The surface this binder covers is mostly helical, a stretch of hydrophobic and aromatic side chains interspersed with lysines and an arginine, along with a short loop. It belongs to a transposase IS30-like HTH domain-containing protein from Flavobacteriaceae.

Target sequence: MVRKKNRRLTLKERVQIETLLQQNKTKAYIAKTLNRSRSTITREVNKWVQSHKDTYAAELANWNAKDNDLNKRNTDKISIHKKLRMYVFKGLLSQWTPKQIAGKIKLEYPNDPIMSISHESIYRYIYTKSQASLNKNSSNY

The starting design is a 73-residue minibinder with four helices: MTQGERLYREFQRLLARDPPRAFERYKERLRREMEADDPGVDPNDEDALDDFLESALADIYQRHPELFRRLRQ

Predicted complex (target, then binder):
């Protein structure tokens, strides 16, 4: 039998984790239910709770895991470049549209190649972070 | 109110009062909120601030999906 590497948690598994935690089930119970190691479940839940002080949110946790894996090669400038990311955050908080954000960045930083982004990249970024249905797209990368 | 919604309202107050400095003042407020929530966190840890702000934004857009219609405008 070929030895297999540990699989990443799927969105369905993360939704199950969220549901079972809301039912006050232990991490050991959750690991047994999902056929996953206890350390996998403990790391997933504790990292989220310790870092964000929020209840576990399956769609956001799935996005965070995808972002860490998919962008190691260079595909998402918002995740790579903190200055760009902070500008995008400011724009979203200000209720600017992605087109406004992209245009304002170009106007304010015309000579900085890092400070440029398409409006579609901004939309995908926040949509992926916040929507349950977008997690299906992340499983294809 | 969720922490994300409370923090969003704080930004709107800052934006109304001092638009050029609103975001930097907001980040100063977020550092205090992080430290209150987790006394062990370094309030000058920019990666922690980044994660905290990202989580707050995601919470707002998750709870208010109508905002996505504005994003496509």
């Amino acid at each position: 039998m070929v030895r297999k590497k540990n699989r990443r948690l799927t969105l369905k598994e993360r939704v199950q984790i969220e549901t079972l935690l809301q039912q006050n089930k232990t991490k050991a119970y959750i690991a047994k239910t999902l056929n996953r190691s206890r350390s996998t479940i403990t790391r997933e839940v504790n990292k989220w709770v310790q870092s964000h002080k929020d209840t576990y949110a399956a769609e956001l946790a799935n996005w965070n895991a995808k972002d860490n894996d998919l962008n190691k090669r260079n595909t998402d400038k918002i995740s790579i470049h903190k200055k760009l990311r902070m500008y995008v955050f400011k724009g979203l908080l200000s209720q600017w549209t992605p087109k406004q954000i992209a245009g304002k960045i170009k106007l304010e930083y015309p000579n900085d190649p890092i400070m440029s982004i398409s409006h579609e990249s901004i939309y995908r970024y926040i949509y992926t972070k916040s929507q349950a249905s977008l997690n299906k797209n992340s499983s294809n990368y | 109110m969720t922490q994300g919604e409370r923090l969003y309202r704080e930004f709107q107050r800052l934006l109304a009062r001092d638009p050029p400095r609103a975001f930097e003042r907001y980040k100063e407020r977020l550092r205090r909120e992080m430290e209150a929530d987790d006394p062990g966190v370094d309030p000058n840890d920019e990666d922690a601030l980044d994660d905290f702000l990202e989580s707050a934004l995601a919470d707002i857009y998750q709870r208010h999906p109508e905002l996505f219609r504005r994003l496509r405008q």

Every structure and outcome here comes from a prediction model, and no binding has been measured. Each trial ranks a variant against the parent, the best design up to that point.

Q: What does L53I, in the binder's third helix, do?

A: The variant is predicted to bind better and becomes the parent. Leucine rests against target F89, while isoleucine touches both F89 and M86. Moving the branch closer to the backbone may fit this hydrophobic patch more snugly.

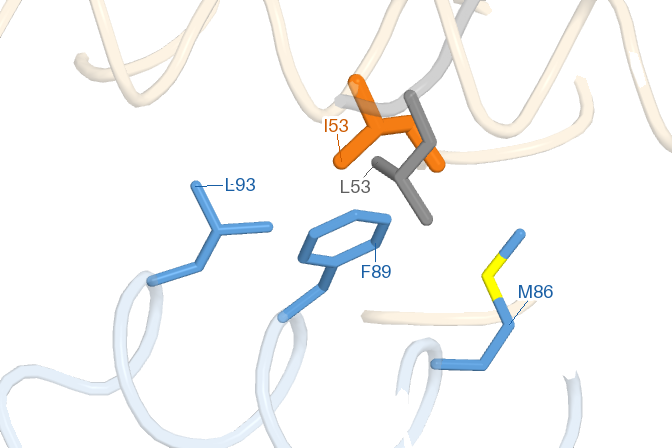
L53I beside target M86, F89 and L93, with the old side chain in gray, the new one in orange and target residues in blue. The close-ups each come from a single predicted structure, whose polar contacts are dashed; the text goes by what most predictions agree on, which may be fewer bonds.

Q: How does Y61I, farther along that helix, fare?

A: The predicted effect is strongly negative. The tyrosine lies against target I126, and with isoleucine the binder can no longer be placed confidently. A short, branched side chain probably cannot fill the space of the aromatic ring.

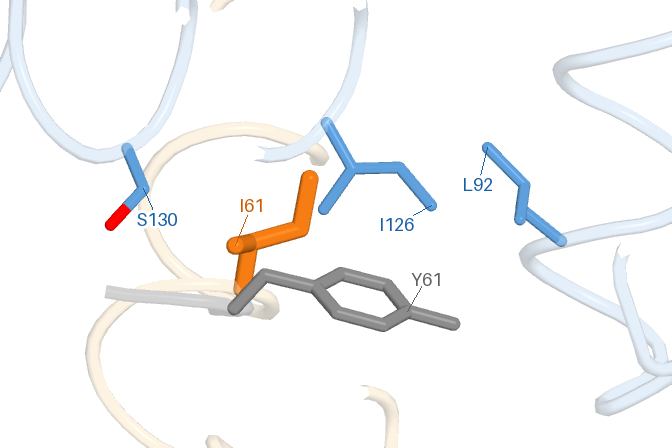
Y61I with target L92, I126 and S130.

Q: What happens with L71R in the fourth helix?

A: Predicted binding is far worse. Leucine sits against target P98 and Y123, whereas arginine turns to target Q95 and hydrogen bonds to its backbone. The binder shifts: its F68 trades target Y127 for L92, and its R72 leaves target Y123. The new hydrogen bond seems a poor exchange for hydrophobic packing.

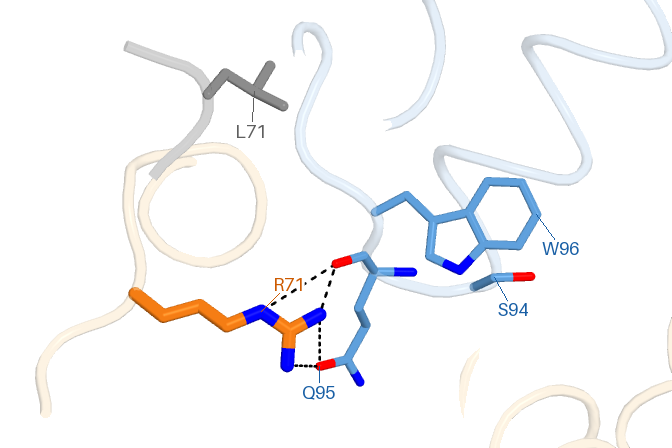
L71R near target S94, Q95 and W96, with the old binder overlaid on the new pose.

Q: What about D50L and A58V together in the third helix?

A: The pair is predicted to bind far better, and both substitutions carry forward. Aspartate touches target R85 and M86, forming a salt bridge with R85. Leucine spans target K82, R85, M86 and F89, and binder D51 takes over the bridge. Binder K27 and L49 also reach target M86, although I53 leaves it and binder L15 leaves target S94.

Valine, like alanine, touches only target K129. The richer packing at position 50 is a plausible explanation, since lysine and arginine have hydrocarbon stems that suit leucine, but this trial cannot divide the credit.

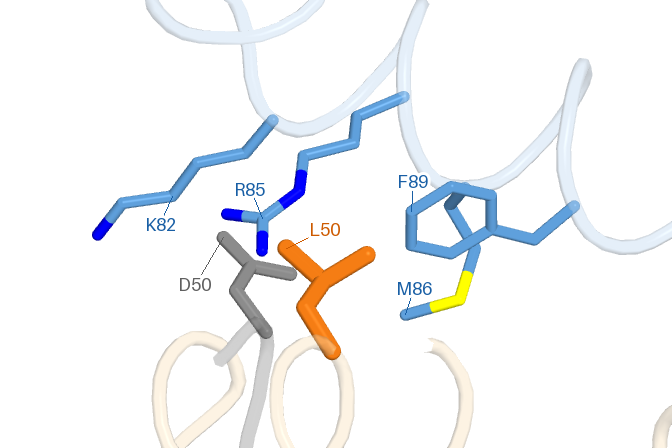
D50L among target K82, R85, M86 and F89.

Q: How does F23Q in the second helix combine with E54R in the third?

A: The predicted effect is large and negative, with no reliable placement of the binder. In the parent, F23 covers target M86 and K90, while E54 forms salt bridges with target R85 and K129 and a hydrogen bond to Y125. Losing the ring, putting a positive charge between two others, or both could be responsible.

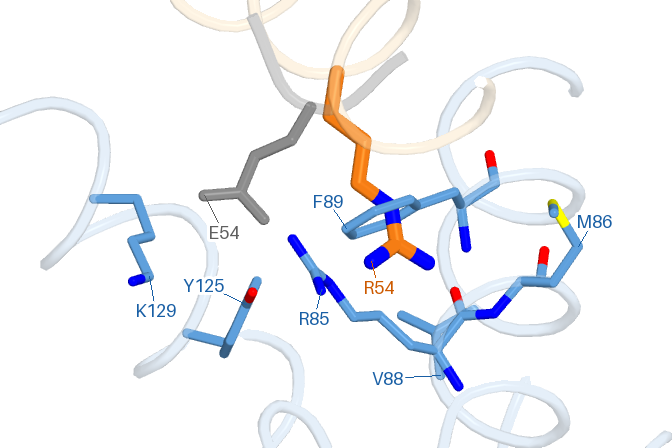
E54R with target R85, F89, Y125 and K129, the variant overlaid on the parent's pose.

Q: What does L71F do in the fourth helix?

A: Predicted binding is about the same, so leucine stays. Phenylalanine keeps the contacts with target P98 and Y123 and adds I126. Taken with the arginine result, this suggests that hydrophobic character matters more here than exact shape.

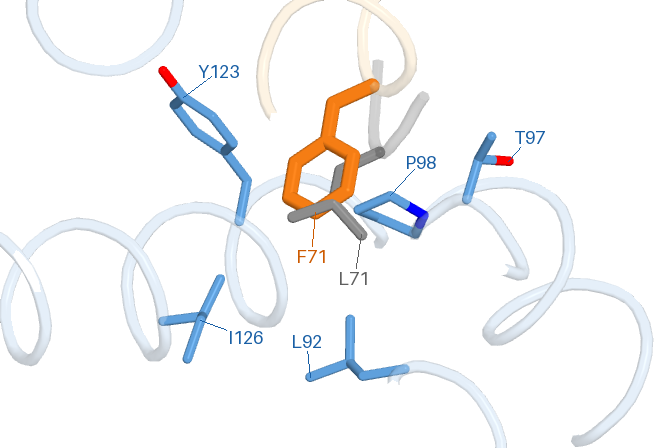
L71F with target P98, Y123 and I126.

Q: What follows from L50E together with R72V, near the binder's C terminus?

A: This variant is predicted to bind far worse. Glutamate forms a salt bridge with target R85 and still touches K82 and M86, but gives up F89. Binder L49 also loses target M86. At position 72, valine retains target Y123 and adds target E59 and W63. A charge in the hydrophobic patch is a likely cause, though neither substitution is isolated.

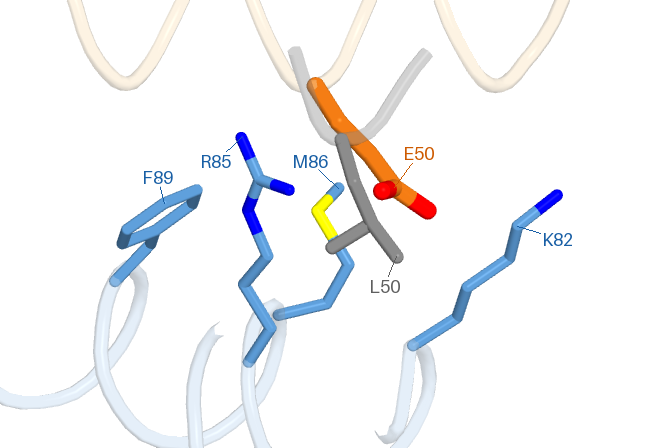
L50E among target K82, R85, M86 and F89.

Q: And R72P by itself?

A: The predicted effect is negative. Arginine leans on target Y123, while proline finds no lasting partner. The binder shifts, its K27 loses target M86, and its V58 replaces Q62 in packing against target S130. Proline's constrained backbone may distort the end of the fourth helix.

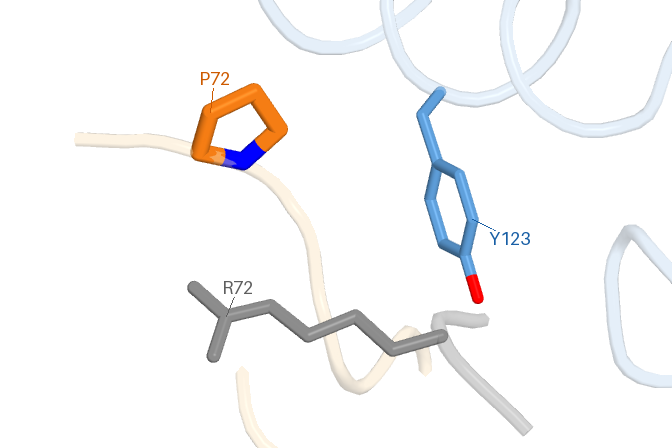
R72P near target Y123, with the old binder overlaid on the new pose.

Q: How do L50R and Q62K, both in the third helix, fare?

A: Together they are predicted to bind far worse. Arginine still touches target R85 and F89, but brings like charges together, and binder D47 and D51 lose their salt bridges to target K82 and R85. Lysine at 62 keeps target S133 and L134 but loses S130. Repulsion at position 50 is a reasonable inference, with a possible contribution from Q62K.

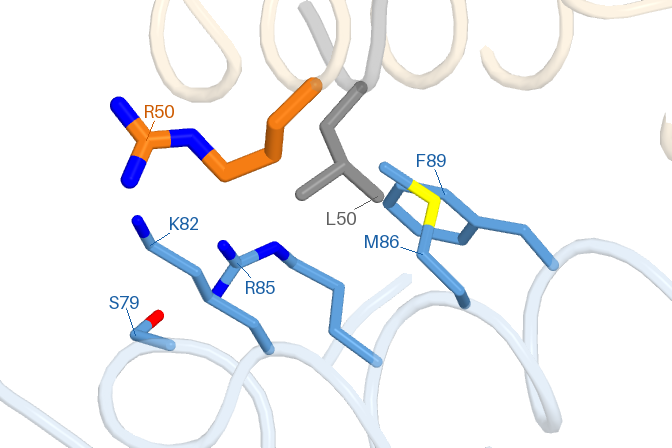
L50R with target K82, R85, M86 and F89.

Q: What does F23Q do alone?

A: Its predicted effect is strongly negative. The ring covers target M86 and K90, whereas glutamine only grazes K90. In the binder's first helix, Y8 and Q12 lose contacts with target L93, and F11 with target S94. Binder I53 gains target M86 and L93, apparently too little to compensate. The ring may both cover the target and help position the neighboring helix.

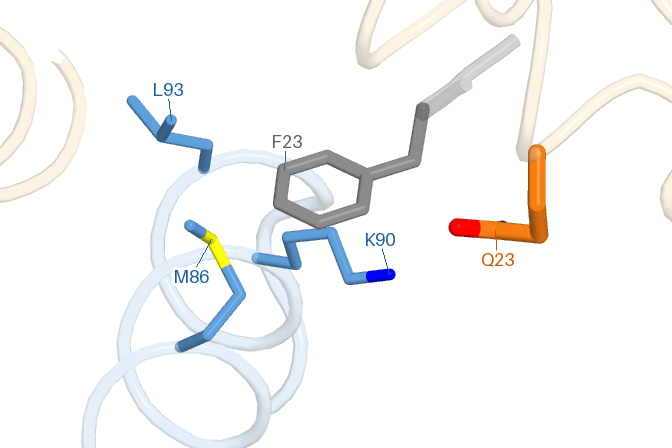
F23Q beside target M86, K90 and L93.

Q: What happens with L50D and V58N?

A: Predicted binding is far worse, and no dependable pose emerges. Position 50 returns to its starting aspartate, removing the leucine that spans target K82, R85, M86 and F89, while a polar asparagine replaces the valine beside target K129. The result fits a preference for leucine at 50, although asparagine, a poor helix former, may also contribute.

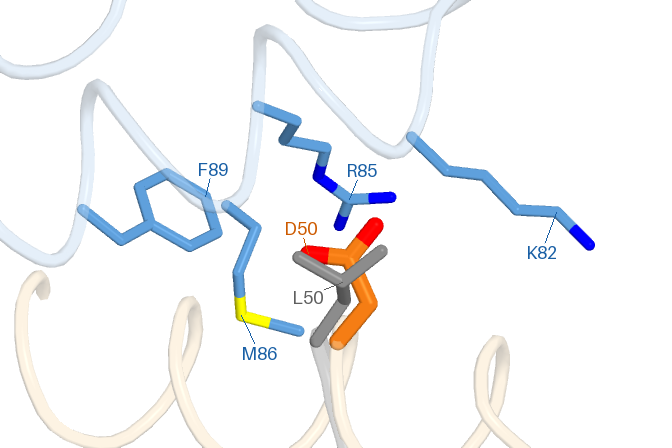
L50D with target K82, R85, M86 and F89, the variant overlaid on the parent's pose.

Q: What about A56I in the third helix?

A: The predicted effect is positive, and this variant becomes the parent. Neither alanine nor isoleucine touches the target consistently, so direct contacts do not explain the gain. Elsewhere, binder L15 reaches target S94 and binder I53 reaches target L93, perhaps because the larger side chain adjusts the binder's own packing.

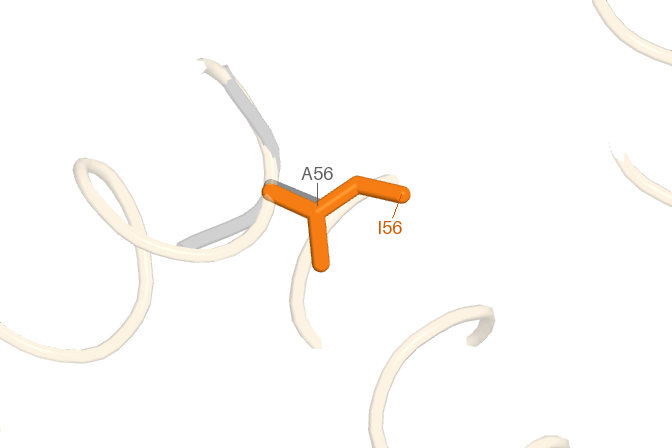
A56I, with no target residue near enough to draw.

Q: How does Y8S in the first helix combine with E54V?

A: The combination is predicted to bind far worse. Serine loses the tyrosine's packing against target L93 and its hydrogen bond to Q95. Valine still touches target F89 and K129, but cannot make glutamate's salt bridges or its hydrogen bond to target Y125. Binder D51 also loses its bridge to target R85. Either substitution could account for the decline.

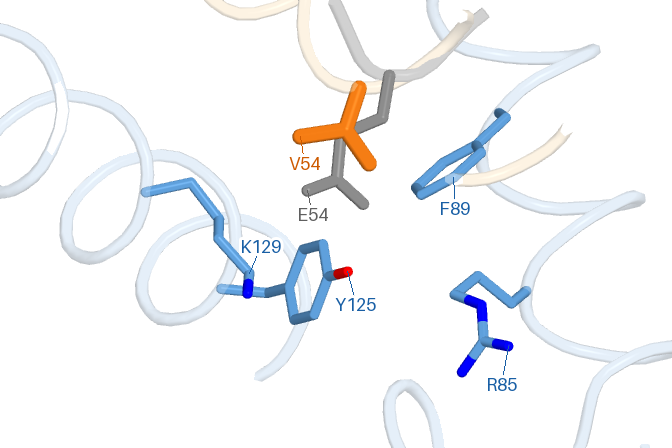
E54V among target R85, F89, Y125 and K129.

Q: What does R72M do?

A: Predicted binding is essentially unchanged, and the parent stays. Arginine now forms a salt bridge with target E59 and lies against target E59 and Y123. Methionine keeps both packing contacts without the charge, so that bridge appears dispensable.

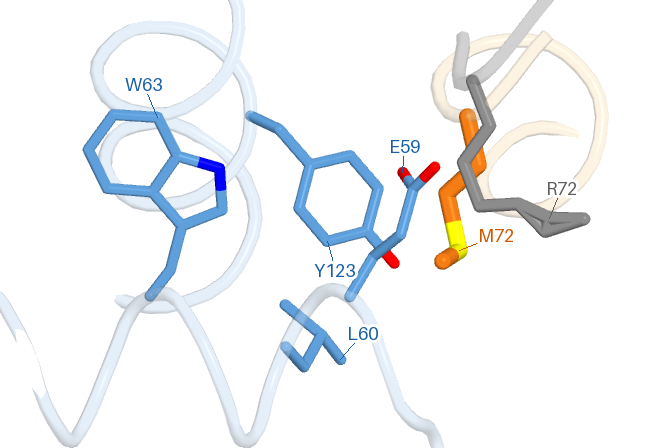
R72M with target E59, L60, W63 and Y123.

Q: What about E46R and D47E, at the start of the third helix?

A: The predicted effect is strongly negative, leaving the binder's position uncertain. In the parent, E46 touches target M86 and D47 forms a salt bridge with target K82. D47E lengthens the side chain but keeps its charge, whereas E46R reverses a charge near a basic surface. The reversal looks more disruptive, but the two are not separated.

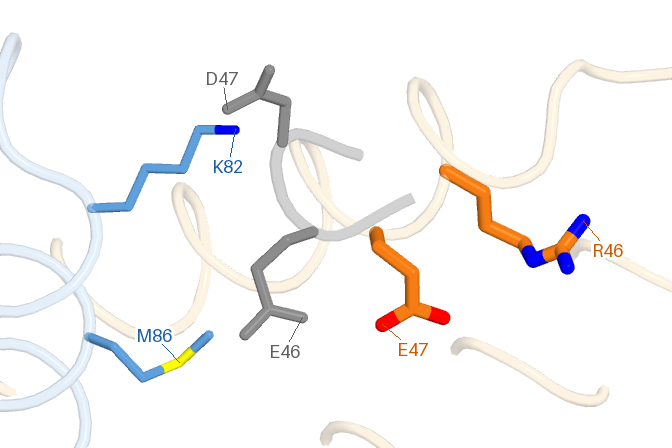
E46R and D47E near target K82 and M86, the variant overlaid on the parent's pose.

Q: How does V58Q fare?

A: The predicted effect is neutral, so valine remains. Glutamine keeps target K129 and adds S130, and the binder's C-terminal end gains contacts with target Q95, K99 and I126. Meanwhile, binder D51 and E54 lose their salt bridges. The gains and losses may roughly cancel.

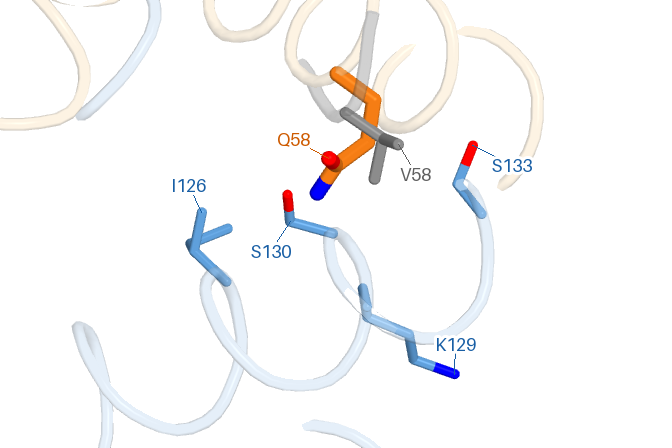
V58Q with target I126, K129, S130 and S133.

Q: What happens with E46V alone?

A: It is predicted to bind far worse, with no trustworthy placement on the target. Glutamate's contact with target M86 hardly explains so large an effect. Valine and arginine both remove a negative charge, which may stabilize the start of the helix or complement the basic target surface.

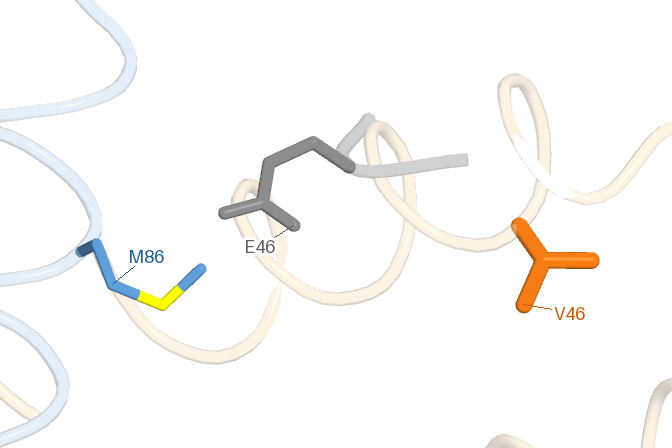
E46V near target M86, the variant overlaid on the parent's pose.

Q: What do Q62L in the third helix and R70H in the fourth do together?

A: Predicted binding stays about level, and neither is kept. Leucine still touches target S130 and L134 but loses glutamine's hydrogen bonds to S130 and S133. Histidine settles against target T97, which arginine only brushes. Binder Y61 gains target S130, while binder F68 loses target Y123 and I126 and binder E54 loses its bridge to target K129. These changes may offset one another.

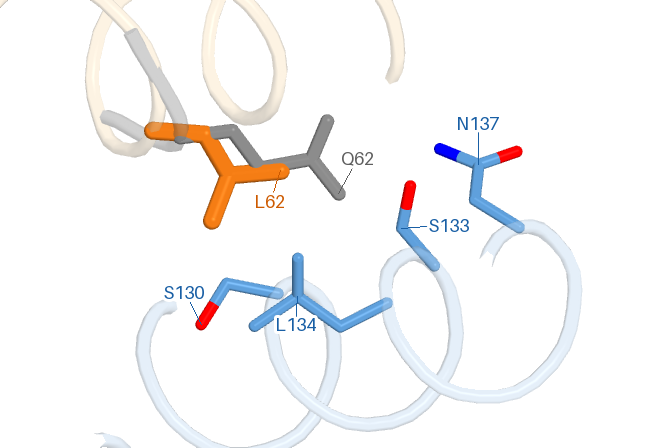
Q62L with target S130, S133, L134 and N137.

The highest-ranked design carries L53I, D50L, A58V and A56I. It is predicted to bind far better than the start, with a confidently modelled interface.

Final sequence: MTQGERLYREFQRLLARDPPRAFERYKERLRREMEADDPGVDPNDEDALLDFIESILVDIYQRHPELFRRLRQ

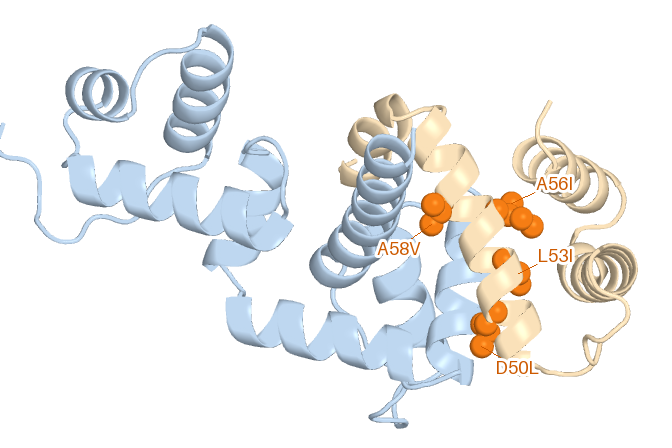
The final complex, with the target in pale blue, the binder in pale orange and side chains that differ from the start as orange spheres.

The predictions favor a binder that covers target M86, F89 and L93 with hydrophobic side chains: leucine at 50, isoleucine at 53 and phenylalanine at 23, supported by binder Y8 and L57. They also favor tyrosine at 61 against target I126, and leucine or phenylalanine at 71 against target P98 and Y123. Isoleucine at 56 seems to help indirectly.

Around that core, the favored designs keep acidic residues. Binder E46 has the most direct support, while binder D47, D51 and E54 pair with target K82, R85 and K129, though not every bridge appears essential. Binder position 58 accepts valine or glutamine, and 72 accepts arginine or methionine.

The predictions argue against replacing the rings at binder positions 23 and 61 with smaller side chains, and against valine at 46, arginine at 71 or proline at 72. On the evidence of paired substitutions only, they also disfavor losing the glutamate at 54 or placing a charge of either sign at 50.